The starting design is a 73-residue helical minibinder set against the ribonuclease VapC from Micrococcales.

Target sequence: MTTYLVDNSVWQRAGSSRAIADKLRSLSPNHLIITCPPQVLEYCHSARDPHEYAELREDMDELLPAWEHPNEQEVLDIQQALWERGLVRAAAAFDCLIAAYAVANDAVILNSDHDFGYIALATDGRVRQEYVPA

Starting binder sequence: MTREEIINALRILRRRRERLGDLEPLTPEERERVESDPDPGTPEGEYEDRKLMFRYISDEQFEILERKLREAQ

Folding the sequences together gives this model.
Amino acid sequence: MTTYLVDNSVWQRAGSSRAIADKLRSLSPNHLIITCPPQVLEYCHSARDPHEYAELREDMDELLPAWEHPNEQEVLDIQQALWERGLVRAAAAFDCLIAAYAVANDAVILNSDHDFGYIALATDGRVRQEYVPA
Amino acid sequence: MTREEIINALRILRRRRERLGDLEPLTPEERERVESDPDPGTPEGEYEDRKLMFRYISDEQFEILERKLREAQ
């Protein structure tokens, strides 16, 4: 059993991509699926009006939230790893916070972008990720 | 996860399911729909498939946590 912290690149495609739906369906019976505050904030921020915002809030409310929360130093250590490898521009600062949540909860980041692949590389695999093609 | 963490996770998930309405577990028909290929044909179909996927995930997660609680010492 693995804990997955699912990035918004996956959630945003859950109703439209067969590959994403298949992956979520295959994982959910045997693995934990969690959210974290920065990921939820970004998911809900994508709303275009107040009604859509309420709908996106309900989506995240179906899911189990992370139970461990990283401190500032843990986040900055991930960002420093990106700087040391010349990769700081390959991932957003907010992705470092999400990655710190993954480490704190012993989770693998499930994503359909490439940002967390660079973070995993920069941290020598301390940050774990799994790519799902859409 | 410790036993206490599992109990807290179940409490949180139960409260969220209650807040979202009087949600019962997915029916066998609804579970079969999730386990079929998604219908990508219309925006309404995509919306309904997404909502059903979140409910499916919630049901499966609740079952995992209950199993872990039974196995925890």
């Amino acid at each position: 059993m693995t804990t997955y912290l699912v990035d918004n690149s996956v959630w945003q495609r859950a109703g439209s991509s067969r590959a994403i739906a298949d992956k979520l369906r295959s994982l959910s019976p045997n693995h934990l699926i969690i959210t974290c505050p920065p990921q939820v904030l970004e998911y809900c921020h994508s709303a275009r009006d107040p009604h859509e915002y309420a709908e996106l809030r309900e989506d995240m409310d179906e899911l189990l939230p992370a139970w461990e929360h990283p401190n500032e130093q843990e986040v900055l250590d991930i960002q420093q790893a990106l700087w040391e490898r010349g990769l700081v521009r390959a991932a957003a600062a907010f992705d470092c916070l999400i990655a710190a949540y993954a480490v704190a909860n012993d989770a693998v980041i499930l994503n359909s972008d490439h940002d967390f692949g660079y973070i995993a590389l920069a941290t020598d695999g301390r940050v774990r990720q799994e790519y799902v093609p859409a | 996860m410790t036993r206490e963490e599992i109990i807290n996770a179940l409490r949180i998930l139960r409260r969220r399911r209650e807040r979202l309405g009087d949600l019962e577990p997915l029916t066998p028909e609804e579970r079969e729909r999730v386990e079929s290929d998604p219908d990508p044909g219309t925006p309404e179909g995509e919306y309904e498939d997404r909502k059903l996927m979140f409910r499916y995930i919630s049901d499966e997660q609740f079952e995992i946590l209950e199993r872990k609680l039974r196995e925890a010492q």

The structures described here are predictions, and the effect of each substitution is likewise computed rather than measured.

The binder's third helix supplies most of the interface. Near its beginning, R50 and K51 face acidic target residues: both pair with D59, and K51 also with E55. In the middle, binder F54 and I57 settle against a hydrophobic patch that includes target W11 and L63. Farther along, binder Q61 hydrogen-bonds to the backbone of target S28, H31 and I33. The first helix lies along the target's surface from E58 to P65, while the second helix and the loop after it meet target R18, A21 and R25. This design is the first running best.

## Variant 1: R50K and L65K

With R50K and L65K, both in the third helix, the design is predicted to bind much worse. Lysine at binder position 50 keeps the salt bridge to target D59 and adds a hydrogen bond to target Y43. At position 65, leucine rests against target L32, whereas lysine only grazes it. Binder I57 also loses contact with target S28.

Putting a charge where two leucines met is a plausible cost, as is giving up arginine's broad hydrogen-bonding group. The pair does not separate these explanations, and neither substitution is kept.

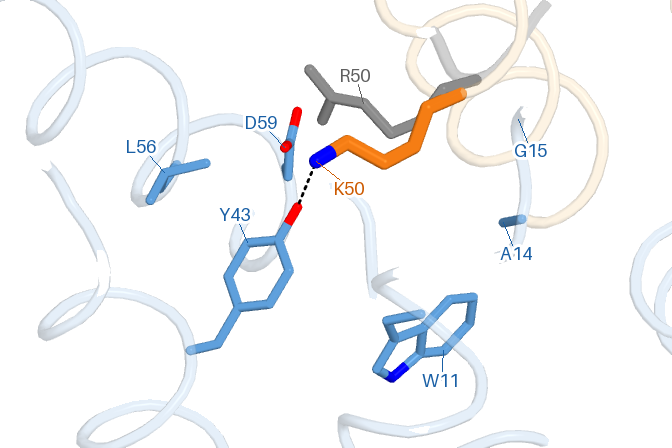
R50K is shown with target W11, A14, G15, Y43, L56 and D59, with the old side chain in gray, the new one in orange and the target's residues in blue. In every panel, a dashed line is a polar contact in that particular model; the text follows the consensus of the predictions, so the two can differ.

## Variant 2: L20S and E60N

Combining L20S and E60N leaves computed binding about where it was. In the first helix, L20 lies against target E58, D61 and E62, and serine trades that packing for a hydrogen bond to E62. In the third helix, N60 retains glutamate's contacts with target S28 and P29 and adds a hydrogen bond to S28.

Elsewhere, binder L13 reaches target L63, while binder P38 parts from target R18 and binder K51 loses its salt bridge to target E55. The gains and losses may roughly cancel. The starting design remains the running best.

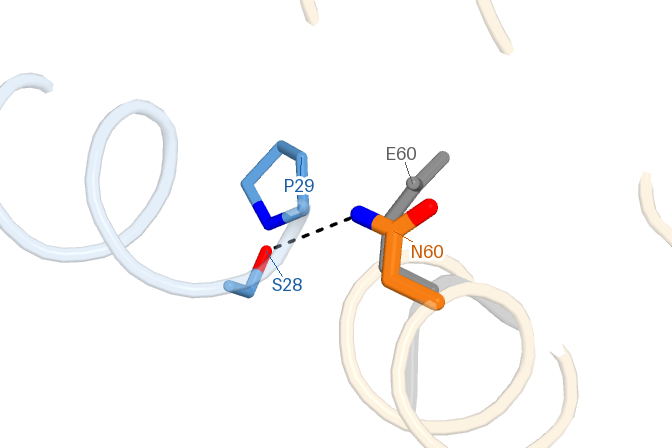
E60N is shown beside target S28 and P29.

## Variant 3: E35L

E35L makes no appreciable difference to the modelled interaction. Glutamate at this second-helix position leans on target R25, and leucine hardly reaches it. Opposite charges can look like an important pair, but the original contact is packing with no salt bridge, so there may be little to lose. The bridge from binder K51 to target E55 and the contact of binder M53 with target L24 also disappear without evident cost. The substitution is set aside.

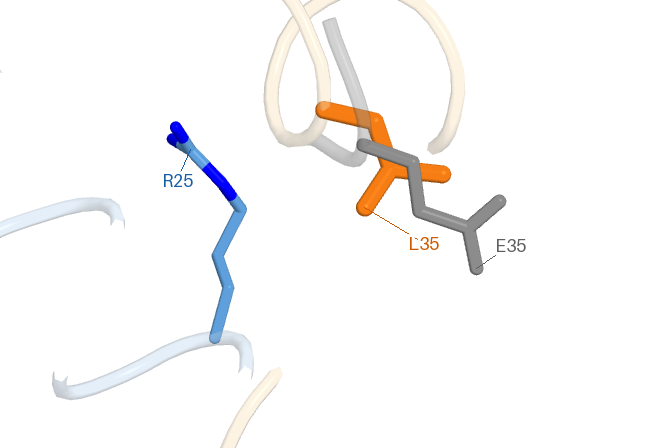
E35L is shown next to target R25.

## Variant 4: E35K and E60V

The variant carrying E35K and E60V is predicted to bind about as well as the running best. Binder K35 makes only glancing contact with target R25, which may explain why the like charge is tolerated. Binder V60 sits against target S28 and P29 just as glutamate does, suggesting that this contact needs no negative charge. Binder K51 again loses its bridge to target E55. Neither substitution is carried forward.

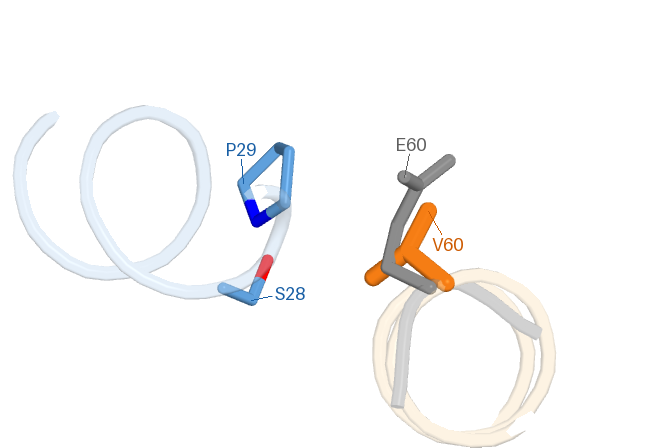
E60V is shown with target S28 and P29.

## Variant 5: K68I

Computed binding holds steady with K68I. Late in the third helix, both lysine and isoleucine touch target M1. Lysine has a long hydrocarbon stem that can already pack against methionine, so a fully hydrophobic replacement may add little. A salt bridge also appears between binder R16 and target D61, but the running best stays as it is.

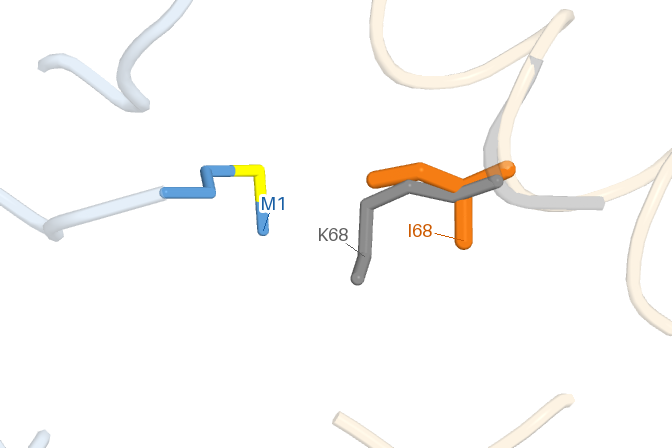
K68I is shown beside target M1.

## Variant 6: K68Y

K68Y leaves the modelled interaction essentially unchanged. The aromatic ring takes over lysine's contact with target M1 and finds no further partner. Charged, branched and aromatic side chains all fare alike here, which suggests that this edge of the interface is not very selective. The binder keeps K68.

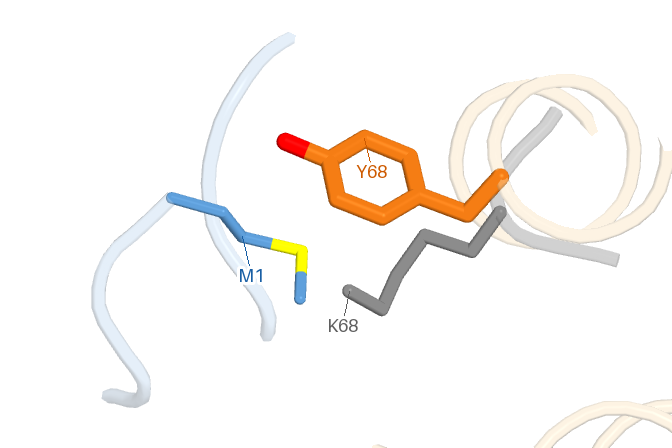
K68Y is shown beside target M1.

## Variant 7: R16K

With R16K, predicted binding is much the same. In the first helix, arginine lies against target D61 and P65 and hydrogen-bonds to the backbone of target L63. Lysine preserves the packing and replaces that hydrogen bond with a salt bridge to D61. One polar interaction seems to stand in for the other, and R16 is retained.

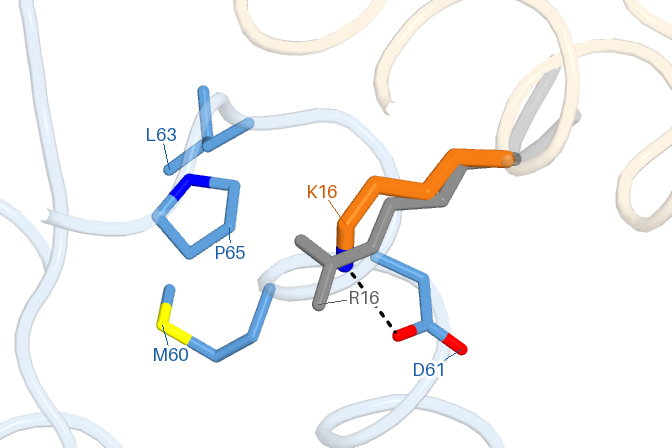
R16K is shown among target M60, D61, L63 and P65.

## Variant 8: L20N and R67Y

Together, L20N and R67Y send computed binding sharply down. Asparagine gives up leucine's packing against target E58, D61 and E62 and, unlike the earlier serine, forms no lasting contact in return. In the third helix, R67 only brushes target P29, and tyrosine has no consistent partner.

Hydrogen bonds also vanish from binder Y47 to target E55 and from binder S58 to the backbone of target E62. The direct loss is more visible at position 20, but either substitution could contribute to the wider disturbance. Both are dropped.

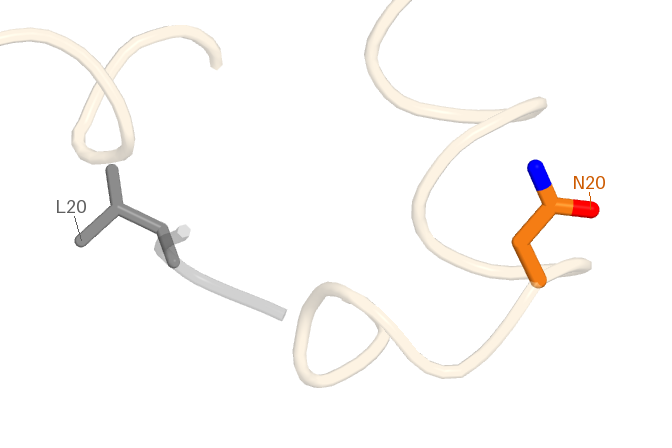
L20N is shown with the old binder laid onto the new pose, and no target residue is near enough to be drawn.

## Variant 9: R19Y and R50V

The modelled interaction gets far weaker with R19Y and R50V. In the running best, R19 in the first helix forms a salt bridge with target D61, and binder R50 forms one with target D59. The variant cannot be placed reliably on the target, so its contacts are unknown. Both substitutions remove positive charge facing an acidic surface, a reasonable explanation that does not tell us which matters more. The starting design is still the running best.

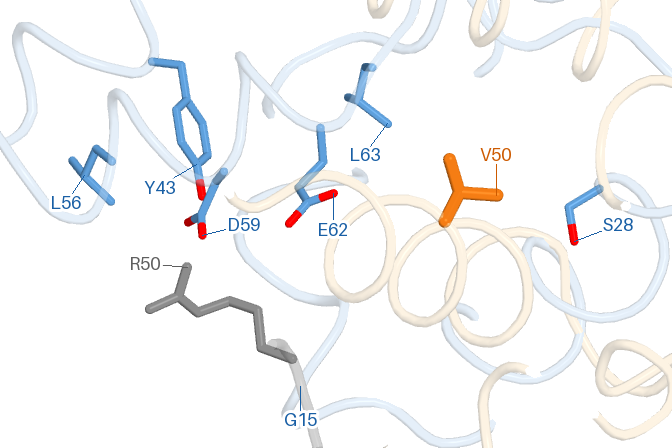
R50V is shown with the variant laid onto the earlier design's pose, among target residues including Y43, L56, D59 and E62.

## Variant 10: K51R

With K51R alone, the design is predicted to bind better. Lysine at this third-helix position forms salt bridges with target E55 and D59 and a hydrogen bond to the E55 backbone. Arginine keeps these, packs against E55 and extends the salt bridges to target E58. Its wide guanidinium group can engage several carboxylates at once, which probably suits this acidic cluster.

Binder R50 loses its own bridge to target D59, while binder R16 gains one to target D61. Binder M1 and L13 also come into contact with target M1 and L63, respectively. K51R is carried forward in the new running best.

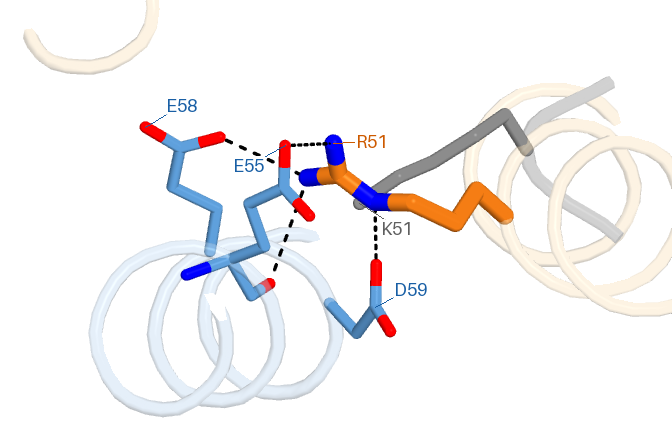
K51R is shown with target E55, E58 and D59.

## Variant 11: D22N

Adding D22N has little effect on computed binding. In the loop after the binder's first helix, aspartate sits near the like charge of target E62. Asparagine removes that charge and hydrogen-bonds to E62. The local chemistry looks more favorable, so the contacts do not explain the lack of a gain. D22N is not kept.

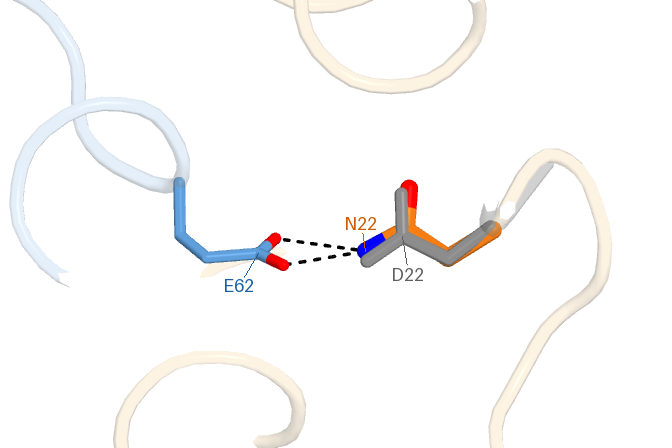
D22N is shown next to target E62.

## Variant 12: L20Q and Q61D

Pairing L20Q with Q61D gives a design that is predicted to bind far worse. No dependable arrangement of the complex emerges, so only the original contacts can guide us. Binder L20 lies against target E58, D61 and E62. Binder Q61 packs against target L32 and I33 and hydrogen-bonds to the backbone of target S28, H31 and I33.

Aspartate is shorter than glutamine and lacks its side-chain hydrogen-bond donor, so it would probably struggle to keep that network. L20Q may share the blame, and both substitutions are discarded.

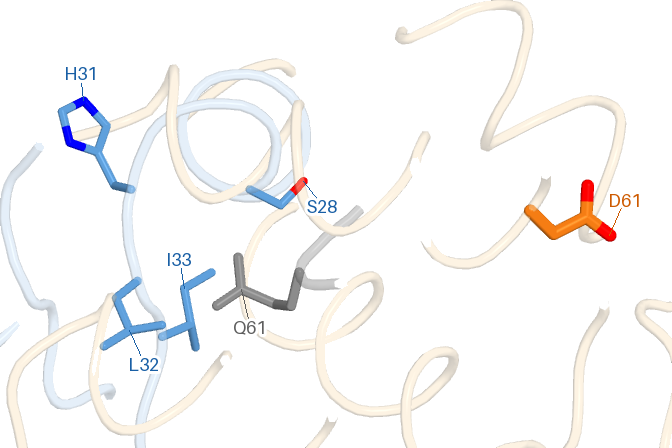
Q61D is shown with the variant laid onto the earlier design's pose, beside target S28, H31, L32 and I33.

## Variant 13: R16K

R16K, now made alongside K51R, leaves the modelled interaction about as strong as before. In this running best, binder R16 already has a salt bridge to target D61. Lysine keeps it, along with the packing against target D61 and P65, but loses the hydrogen bond to the backbone of target L63. Binder L13 also slips away from that leucine. These contacts appear dispensable, though R16 stays in the running best.

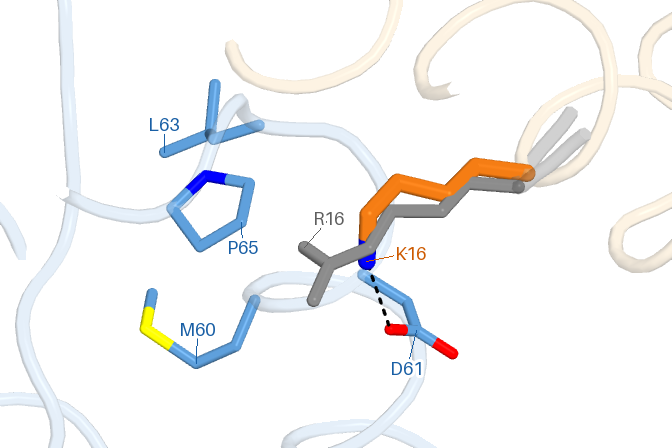
R16K is shown with target M60, D61, L63 and P65.

## Variant 14: R19Y

Predicted binding scarcely moves with R19Y. In the running best, binder R19 only skims target D61, and tyrosine does the same. This points toward R50V as the likelier cause of the drop in variant 9. The inference is uncertain, because that variant came from the starting design, where R19 still formed a salt bridge. R19Y is left out.

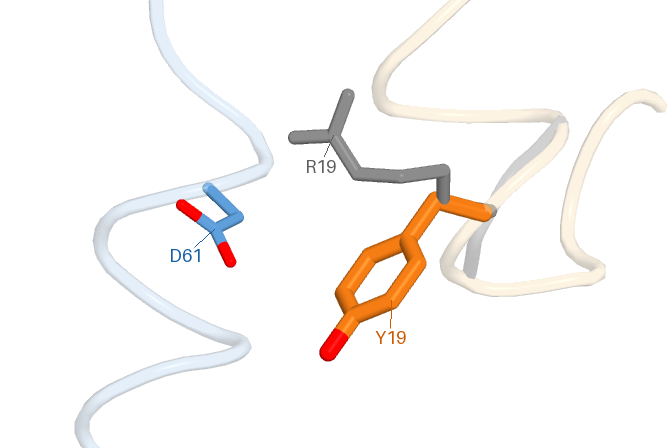
R19Y is shown near target D61.

## Variant 15: D37F and I64L

Computed binding goes up with D37F and I64L. In the loop after the binder's second helix, D37 contacts target R18 and forms a salt bridge with it. Phenylalanine gives up the bridge but spreads across target G15, S16, S17, R18 and A21, with a backbone hydrogen bond to R18. In the third helix, L64 keeps isoleucine's contacts with target P29, N30 and H31 and also reaches target M1.

Elsewhere, binder Y47 meets target E52, binder R50 hydrogen-bonds to the backbone of target Q12, and binder R67 hydrogen-bonds to target N30. Binder V34 loses its backbone hydrogen bond to target R25. Broader packing plausibly explains the gain, though neither substitution can be credited alone. Both join K51R in the running best.

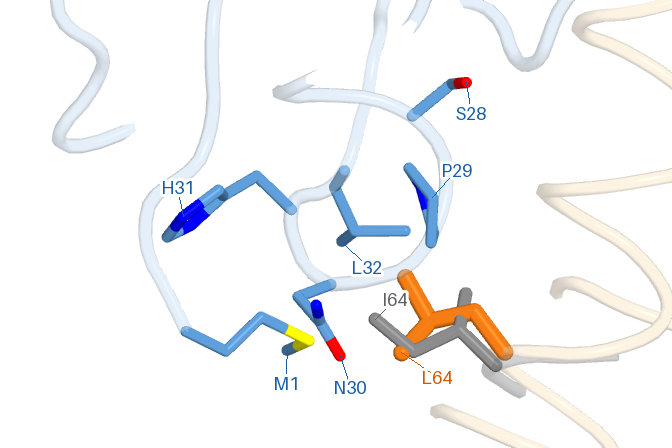
I64L is shown with target M1, S28, P29, N30, H31 and L32.

## Variant 16: L20R and I57A

L20R and I57A together make the modelled interaction much weaker. Binder R20 gains a salt bridge to target E62 but loses leucine's contacts with target E58 and D61. Binder I57 nestles among target W11, L24, S28, I33 and L63, whereas alanine only just reaches S28 and L63.

Binder F37 also loses its hydrogen bond to target R18, and binder E46 leaves target G15 and S16. New contacts, including binder M53 with target W11, do not make up the difference. An underfilled hydrophobic patch is a likely cause, although L20R may contribute. Neither substitution is kept.

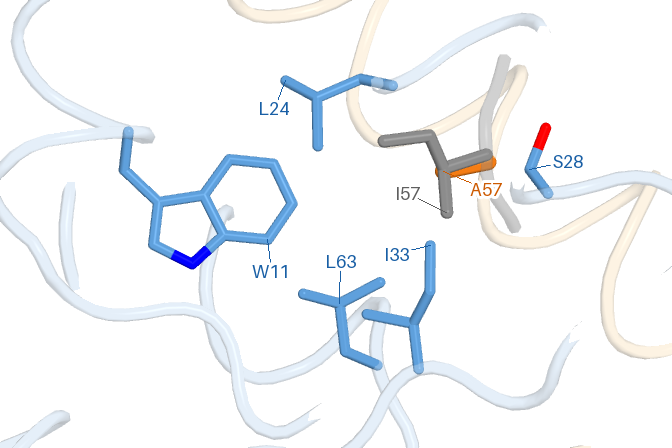
I57A is shown among target W11, L24, S28, I33 and L63.

## The final design and what the target favors

The best design overall carries D37F, K51R and I64L. It is predicted to bind far better than the start, and its interface is modelled with confidence.

Final binder sequence: MTREEIINALRILRRRRERLGDLEPLTPEERERVESFPDPGTPEGEYEDRRLMFRYISDEQFELLERKLREAQ

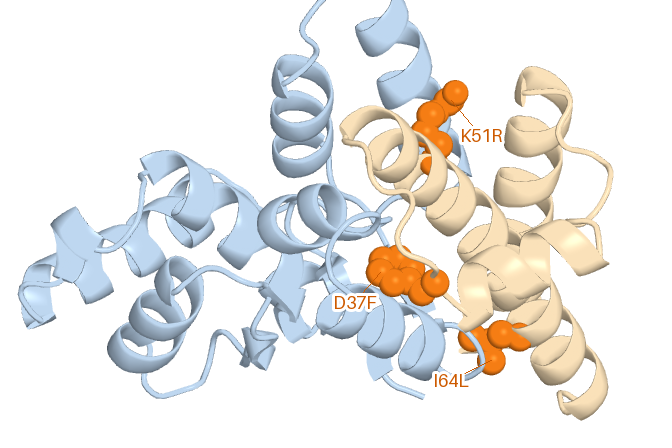
The whole final complex is shown with the target in pale blue, the binder in pale orange and the side chains of D37F, K51R and I64L as orange spheres.

The predictions favor a binder whose third helix matches each part of the target's surface. Large hydrophobic side chains at binder positions 54 and 57 cover the patch around target W11 and L63, and glutamine at 61 bonds to the target's backbone. Arginine at binder position 51, facing target E55, E58 and D59, is the one gain traced to a single substitution. Phenylalanine at 37 and leucine at 64 are favored as a pair. The case for binder F54 rests on its contacts alone, since it is never varied.

Binder positions 16, 19, 22, 35, 60 and 68 tolerate the replacements tried without a predicted gain. Position 20 is less clear: serine is tolerated, while asparagine, glutamine and arginine each appear in a pair that fares badly, making leucine the cautious choice. Every large loss involves two substitutions, so the warnings are inferences. With that limit, the predictions favor keeping arginine at binder position 50, and they argue against shrinking I57, replacing Q61 with a short acid or putting a charge in place of L65.